Substitutions in a nanobody designed against YgiN

The target is the quinol monooxygenase YgiN: MSSPDTVHLGYLVRFEARPEHAEEFGRLLGGAALDLARAEEGTTVWFPLRLGPTTFGVFDAFPDEDARQAHLHGRIRDLLRAEGPRLLAAPVEVLPVDVLGAKLPTGESVTVL

The starting nanobody, numbered sequentially like the target, is: DVQLVESGGGLVQAGGSLRLSCAASGFTDSDYNMYWGRQAPGKGREWVSFIDTEGLMIAYASSVKGRFTISRDNAKNTLYLQMNNLKPEDTALYYCAKGKGIFDLSPPDSWGQGTQVTVSS

Folding the sequences together gives this model.
Amino acid sequence: MSSPDTVHLGYLVRFEARPEHAEEFGRLLGGAALDLARAEEGTTVWFPLRLGPTTFGVFDAFPDEDARQAHLHGRIRDLLRAEGPRLLAAPVEVLPVDVLGAKLPTGESVTVL
Amino acid sequence: DVQLVESGGGLVQAGGSLRLSCAASGFTDSDYNMYWGRQAPGKGREWVSFIDTEGLMIAYASSVKGRFTISRDNAKNTLYLQMNNLKPEDTALYYCAKGKGIFDLSPPDSWGQGTQVTVSS
């Protein structure tokens, strides 16, 4: 029913890394986790973010609820279950959001440099 | 078979605290999410908080974030909601719920009877 090119649903996600593991967690988000997000067809937007010395985030977005649920049960969740207890100081905080609009580079997919 | 029994509600002054509990039984699933919701007088139901099976992922409604803390004890099959800095607008019947979905936006399978929280000014 919904198109992968249209995003309506998303998350704002907050991670608090243990101080001694903050650089490793950042590399995990920008590396292995990002690679897994790229492999998820329904995960059309996924921005890993550094918000502070030990604080990280993700903004992600999905075309519909099925895609969002598939992401939540996907391999990134498995990665966080495996690595989270060692790397994180607190539970992952998730805020569901409705995406109200987007501005992307003209004629191109979103590219993060 | 699923039973959800809330307790810990009561009358409290604004600025006060309460801790709600939800005793859960009758589950055959090993991977399930739990939720708190509330219904104020004359209003519709409002989700409040969510926690996944392991407590790895949590979520709060914006109206309670920073004041409420959800937790679970899987050995006791018990869900908790610590409510701090309570406001009169938190007055409601509080329900716990269990769902097969992986997040608060899926309809829950079961709801409890609720426990009344009344916050006086």
């Amino acid at each position: 029913m919904s198109s992968p090119d249209t995003v309506h649903l998303g998350y704002l996600v907050r991670f608090e890394a243990r101080p001694e593991h903050a650089e490793e967690f950042g590399r995990l988000l920008g590396g292995a986790a990002l690679d897994l997000a790229r492999a998820e067809e329904g995960t059309t937007v996924w921005f890993p973010l550094r918000l502070g010395p030990t604080t990280f985030g993700v903004f992600d977005a999905f075309p519909d609820e099925d895609a969002r649920q598939a992401h939540l049960h996907g391999r990134i969740r498995d990665l966080l279950r495996a690595e989270g207890p060692r790397l994180l100081a607190a539970p992952v905080e998730v805020l569901p959001v409705d995406v109200l609009g987007a501005k992307l580079p003209t004629g191109e997919s979103v590219t993060v440099l | 078979d699923v039973q959800l029994v809330e307790s810990g509600g009561g009358l409290v002054q604004a600025g006060g605290s309460l801790r709600l509990s939800c005793a859960a039984s009758g589950f055959t699933d090993s991977d399930y999410n739990m939720y708190w919701g509330r219904q104020a007088p004359g209003k519709g139901r409002e989700w409040v908080s969510f926690i996944d099976t392991e407590g790895l992922m949590i979520a709060y409604a914006s109206s309670v974030k920073g004041r409420f803390t959800i937790s679970r004890d899987n050995a006791k099959n018990t869900l908790y909601l610590q409510m701090n800095n309570l406001k009169p607008e938190d007055t409601a019947l509080y329900y716990c719920a269990k769902g097969k979905g992986i997040f608060d936006l899926s309809p829950p399978d079961s709801w409890g009877q609720g426990t009344q929280v009344t916050v006086s000014s």

All structures and binding effects here are computed predictions, not experimental measurements.

The nanobody's Ile58, in CDR2, rests against target Pro91 and Glu93 and forms backbone hydrogen bonds with target Val92 and Val94. If we change Ile58 to Arg, does binding suffer? Yes, predicted binding suffers badly, so the starting design remains the parent, the best design so far and the base for the next candidate. No reliable bound arrangement emerges, but a long, charged side chain may fit poorly where the backbones pair.

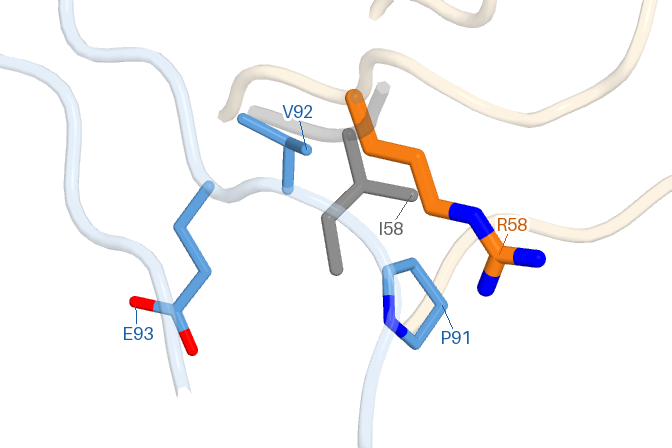
Ile58 to Arg, with the old side chain gray, the new one orange, and target Pro91, Val92 and Glu93 blue. Each close-up shows one of several predicted models, with close polar atoms joined by dashes; the description keeps to bonds found in a majority of the models.

Ser106, in the nanobody's CDR3, has no lasting contact with the target. Is Ser106 to Asn better than the parent, worse, or the same? It is predicted to be about the same and is not kept. The asparagine only grazes target Glu65, while nanobody Asp31 loses its salt bridge to target Arg77, suggesting that this bridge matters little.

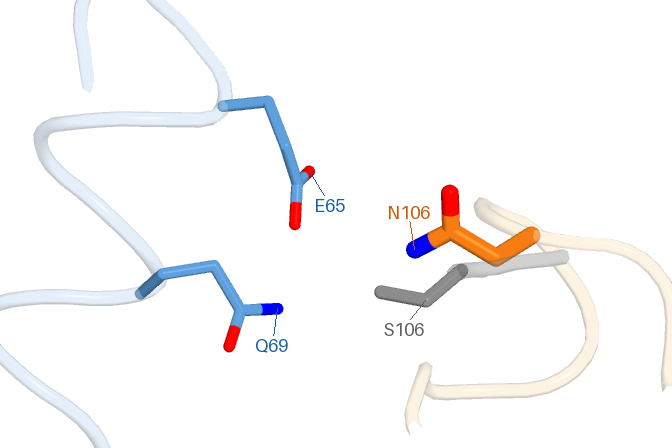
Ser106 to Asn, near target Glu65 and Gln69.

Nanobody Leu56, in CDR2, nestles against target Leu80, Arg81 and Val92, pairing its backbone with the last. Should we keep or toss Leu56 to Tyr combined with Ser106 to Gly, at that uncontacted CDR3 site? Toss it; modelled binding is far worse. The complex is too uncertain to reveal contacts. Tyrosine may be too bulky, or glycine may loosen the loop.

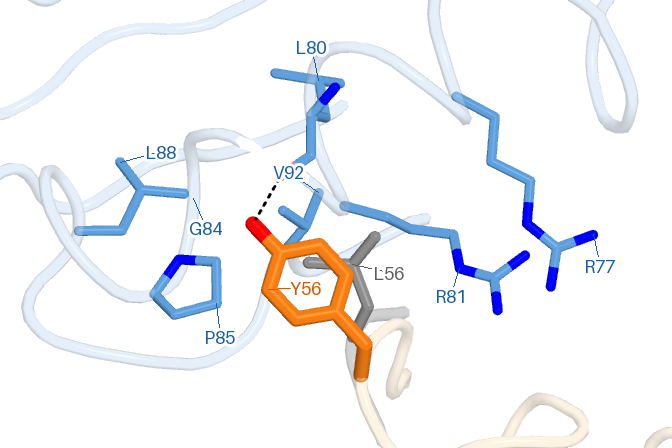
Leu56 to Tyr, among target Arg77, Leu80, Arg81, Gly84, Pro85, Leu88 and Val92.

The nanobody's Asp31, in CDR1, forms salt bridges with target Arg77 and Arg81, and its Asp104, in CDR3, brushes target Pro96. Which way does affinity move with Asp31 to Gln plus Asp104 to Val? Downward, by prediction, with no dependable structure to inspect. Removing two negative charges may weaken attraction to the target's arginines, though neither substitution can be blamed alone.

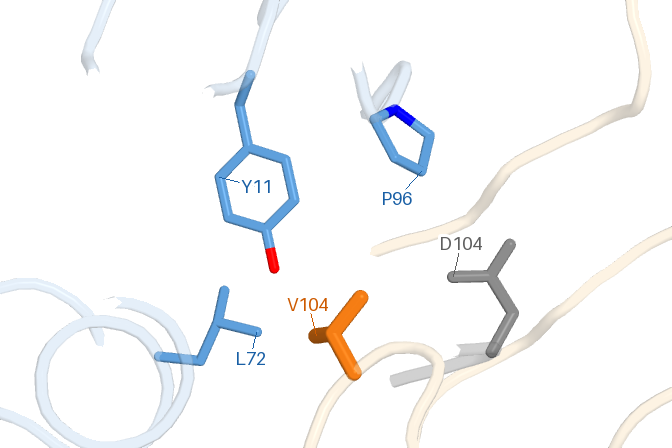
Asp104 to Val, overlaid on the parent's pose, with target Tyr11, Leu72 and Pro96.

Nanobody Glu54 lies along target Arg81 and forms a salt bridge with it, while nanobody Ile58 covers target Pro91 and Glu93. Does Glu54 to Gln with Ile58 to Phe enhance binding? No, it is expected to reduce binding greatly. The candidate cannot be placed with confidence; the lost charge pair, the larger ring or both could be responsible.

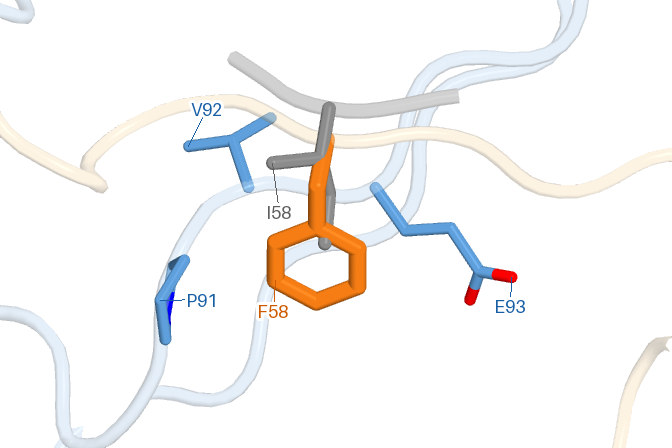
Ile58 to Phe, beside target Pro91, Val92 and Glu93.

Asp52, in the nanobody's CDR2, makes a salt bridge with target Arg77. Would Asp52 to Thr hurt binding? Yes, computed binding weakens. The new contacts are uncertain, but threonine has no charge to offer an arginine, which suggests that this target helix favors an acidic partner.

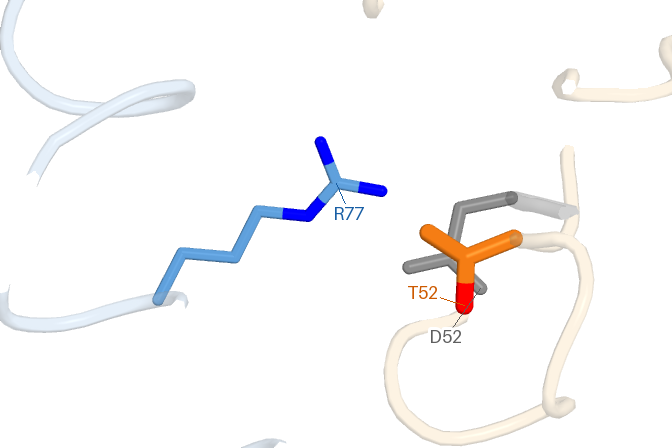
Asp52 to Thr, with target Arg77.

Nanobody Ala59 makes only glancing contact with target Val94. Is Ala59 to Met better, worse, or the same for binding? Worse, in the prediction. No convincing complex forms, and one possible reason is that little room exists beside the paired backbones for a longer side chain.

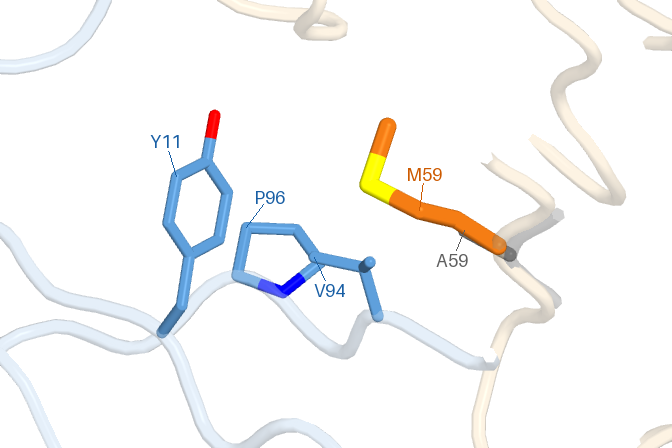
Ala59 to Met, near target Tyr11, Val94 and Pro96.

In CDR3, nanobody Ile102 touches target Gln69, Leu72 and His73, with a backbone hydrogen bond to that glutamine. Its neighbor Phe103 sits against target Tyr11, Leu72, Val94 and Pro96. Is Ile102 to Tyr with Phe103 to Leu one to keep or toss? Either; predicted binding is about unchanged, and the parent stays.

The new tyrosine touches target Leu72 and hydrogen bonds through its backbone to target Tyr11, while the leucine meets target Tyr11 and Val94. Nanobody Asp31 loses its bridge to target Arg77, and nanobody Leu56 its packing against target Val92. This patch seems to accept more than one hydrophobic arrangement, although the two effects could also cancel.

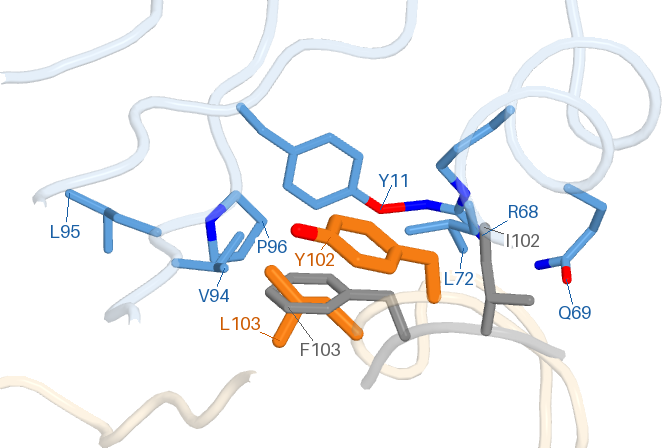
Ile102 to Tyr and Phe103 to Leu, with the parent overlaid on the new pose, among target Tyr11, Arg68, Gln69, Leu72, Val94, Leu95 and Pro96.

Nanobody Thr53 has no consistent target partner, whereas nanobody Phe103 occupies the hydrophobic patch just described. In which direction does Thr53 to Asp with Phe103 to Leu shift affinity? Upward; predicted affinity rises, and this candidate becomes the parent with both substitutions.

The new aspartate forms salt bridges with target Arg77 and Arg81, as nanobody Asp31 gives up its bridge to the former. The leucine contacts target Tyr11 and Val94. An extra acid facing two arginines is a plausible source of the gain, but neither substitution is tested alone.

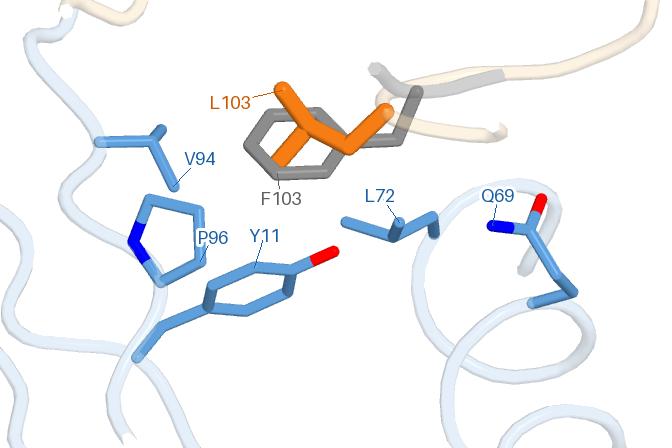
Phe103 to Leu, among target Tyr11, Gln69, Leu72, Val94 and Pro96.

In this parent, Leu56 leans on target Leu80 and Arg81, and Ala59 on target Val94. Does Leu56 to Trp with Ala59 to Trp strengthen binding? No, modelled binding falls sharply, leaving no trustworthy placement. Two large rings probably crowd the stretch of CDR2 that lies against the target's strand.

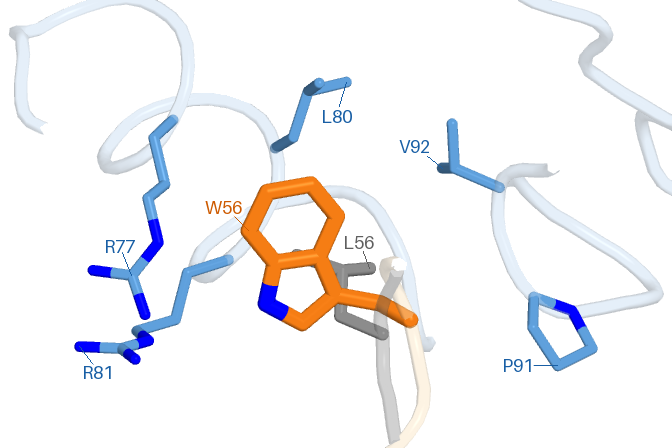
Leu56 to Trp, overlaid on the parent's pose, with target Arg77, Leu80, Arg81, Pro91 and Val92.

Asp29, in the nanobody's CDR1, makes no regular contact with the target. If we change Asp29 to Phe, does binding suffer? Yes, it is predicted to suffer. The phenylalanine finds no partner either, so the contacts do not explain the loss.

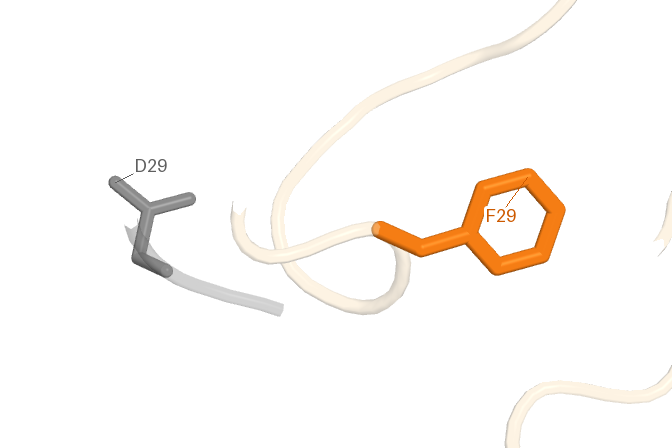
Asp29 to Phe, with the parent overlaid on the new pose and no target residue close enough to draw.

Nanobody Leu56 touches target Leu80 and Arg81 and pairs with the backbone of target Val92, while nanobody Gly101 just reaches target Gln69. How does Leu56 to Asp with Gly101 to Asn compare with the parent? Its computed binding is far worse, and its position on the target is unresolved. A charge beside hydrophobic residues may be costly, or CDR3 may need the flexibility of glycine.

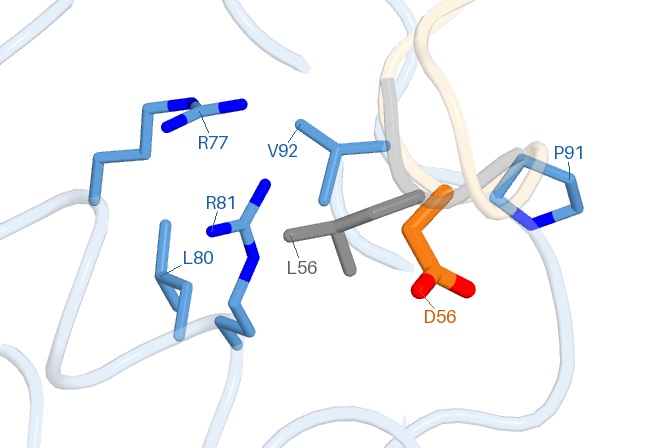
Leu56 to Asp, overlaid on the parent's pose, with target Arg77, Leu80, Arg81, Pro91 and Val92.

The nanobody's Ile58 still rests on target Pro91 and Glu93, while its Pro107, in CDR3, has no stable contact. Do we keep or toss Ile58 to Thr with Pro107 to Lys? Either would do; expected binding is about the same, and neither is carried forward here.

Threonine loses the side-chain packing but retains the backbone hydrogen bonds to target Val92 and Val94. The new lysine finds no partner, though nanobody Lys100 gains a backbone hydrogen bond to target His73. Like isoleucine, threonine branches close to the backbone and suits a strand, which may preserve the pairing.

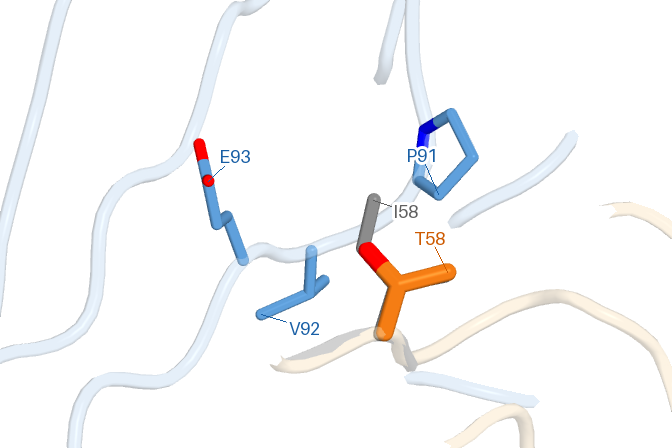
Ile58 to Thr, beside target Pro91, Val92 and Glu93.

Nanobody Ala59 sits against target Val94. Which way does Ala59 to Trp, on its own, move affinity? Steeply downward, according to the prediction, with no clear bound structure. Since methionine also does poorly here, the position probably has room only for a small side chain. This substitution could also account for the double tryptophan result, leaving the effect of Trp56 unknown.

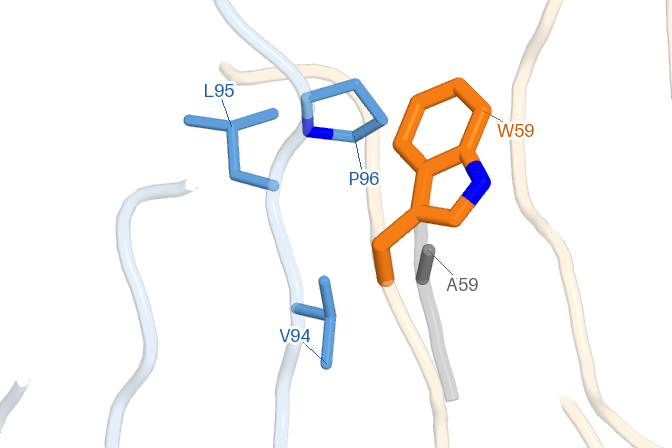
Ala59 to Trp, near target Val94, Leu95 and Pro96.

Pro108, in the nanobody's CDR3, has no persistent target contact. Does Pro108 to Val enhance binding? Yes, predicted binding improves, and this candidate is the new parent. Valine makes no steady contact either, although nanobody Leu56 now reaches target Pro85. Replacing a rigid proline may let the loop settle differently, but the contacts offer no direct explanation.

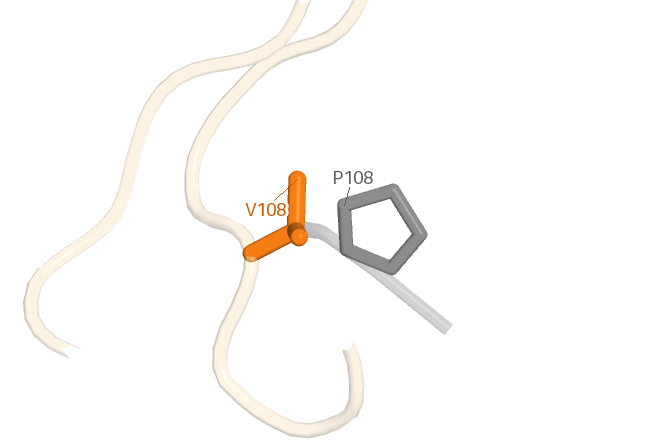
Pro108 to Val, with no target residue close enough to draw.

Nanobody Leu56 now lies against target Arg81 and Pro85, still bonded to the backbone of target Val92. Would Leu56 to Gln harm binding? No, modelled binding holds roughly steady, and the parent keeps its leucine. Glutamine retains the backbone bond and the contact with target Pro85, though not the one with target Arg81. A neutral side chain of moderate size seems sufficient, even a polar one.

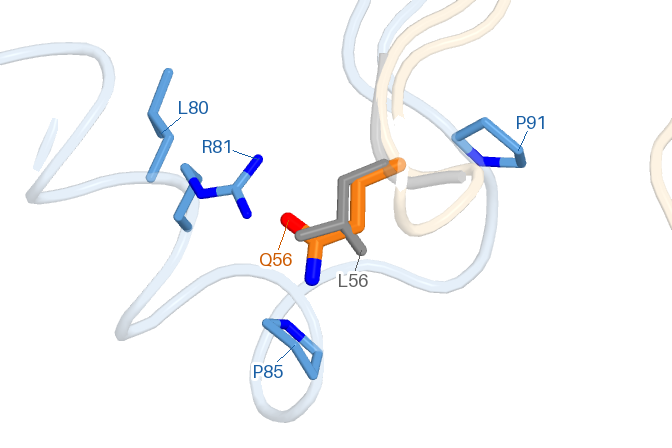
Leu56 to Gln, among target Leu80, Arg81, Pro85 and Pro91.

Nanobody Pro107 remains without a regular target partner. Is Pro107 to Lys, by itself, better than the parent, worse, or the same? Better, by prediction, and it is carried forward into the parent.

The lysine has no lasting contact, and the only new feature is that nanobody Asp104 approaches the like charge of target Glu65, which does not explain a gain. The effect may come through loop shape. In the earlier candidate with this lysine, the nanobody's Thr58 may have masked a benefit, or the benefit may depend on its Val108.

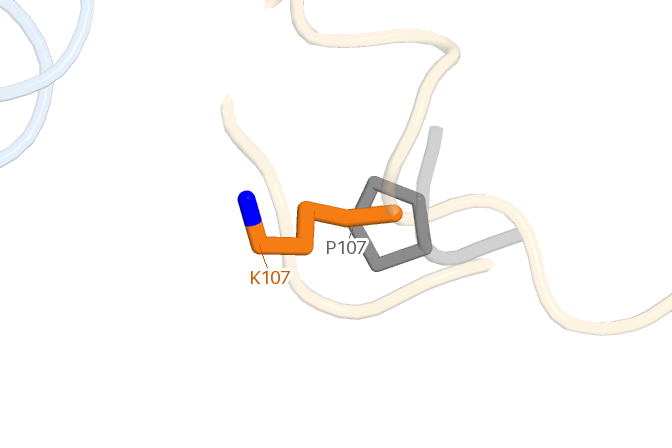
Pro107 to Lys, with no target residue near enough to show.

Nanobody Ile58 continues to touch target Pro91 and Glu93 alongside its backbone bonds. Should we keep or toss Ile58 to Phe alone? Toss it; computed binding worsens. The ring contacts target Pro91, Val92 and Glu93, and the backbone bonds survive, so no lost contact accounts for the drop. Taken with arginine and threonine, the result suggests a preference for compact, branched side chains.

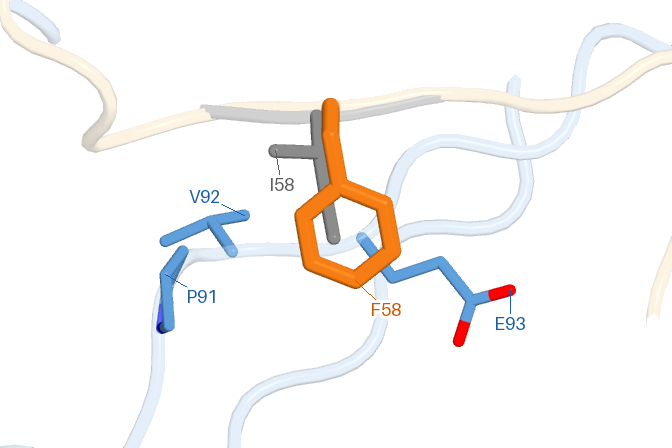
Ile58 to Phe, against target Pro91, Val92 and Glu93.

Nanobody Leu103 fits against target Tyr11, Val94 and Pro96. Where does Leu103 to Thr send affinity? Far downward, in the prediction, so the parent stands.

Threonine reaches only target Pro96. Nanobody Trp47 loses its contact with that proline, nanobody Asp52 its salt bridge to target Arg81, and nanobody Ile102 its backbone bond to target Gln69. New packing by nanobody Leu56 on target Leu80 and Val92, and by nanobody Met57 on target Leu72, does not compensate. A small polar residue probably underfills the hydrophobic patch and lets the interface shift.

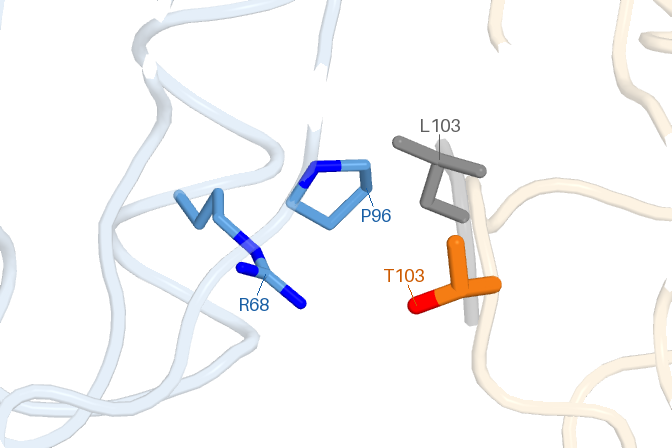
Leu103 to Thr, with the parent overlaid on the new pose, near target Arg68 and Pro96.

The best design overall carries Thr53 to Asp, Phe103 to Leu, Pro107 to Lys and Pro108 to Val. It is predicted to bind far better than the start, with moderate confidence in its modelled interface.

Its sequence is: DVQLVESGGGLVQAGGSLRLSCAASGFTDSDYNMYWGRQAPGKGREWVSFIDDEGLMIAYASSVKGRFTISRDNAKNTLYLQMNNLKPEDTALYYCAKGKGILDLSKVDSWGQGTQVTVSS

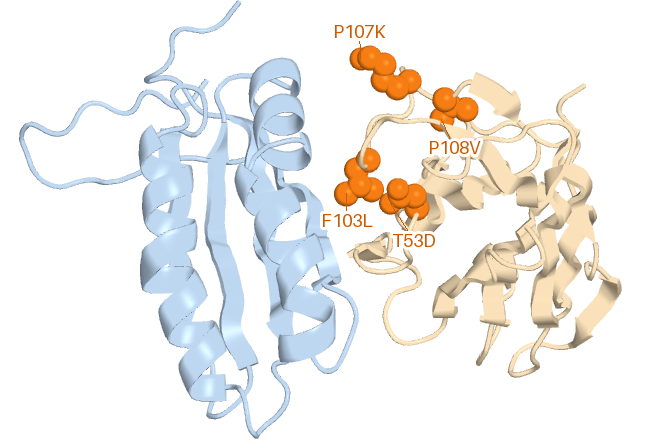
The whole final complex, with the target pale blue, the nanobody pale orange, and side chains that differ from the start as orange spheres.

For this target, the predictions favor a binder that engages three neighboring surfaces. The helix bearing target Arg77 and Arg81 suits acidic side chains, supplied by nanobody Asp52, Asp53 and Glu54. The strand bearing target Val92 and Val94 pairs with the nanobody backbone at positions 56 and 58. Here the favored choices are a medium, neutral residue at 56, a compact, branched one at 58 and a small one at 59, supported by nanobody Met57 against target Val94 and nanobody Lys65 bridging to target Glu93.

The patch of target Tyr11, Val94 and Pro96 favors a substantial hydrophobic residue, such as leucine or phenylalanine, at nanobody position 103. Nanobody Ile102 extends the contact to target Leu72 and His73, and framework Trp47 meets target Pro96. Away from direct contact, the predictions prefer the nanobody's Lys107 and Val108 to prolines, and its Asp29 to phenylalanine. They argue against removing acids that face the arginines, placing bulky side chains at 58 or 59, and making 103 small and polar. Aromatic or acidic residues at 56 also look risky, although that evidence comes only from paired substitutions.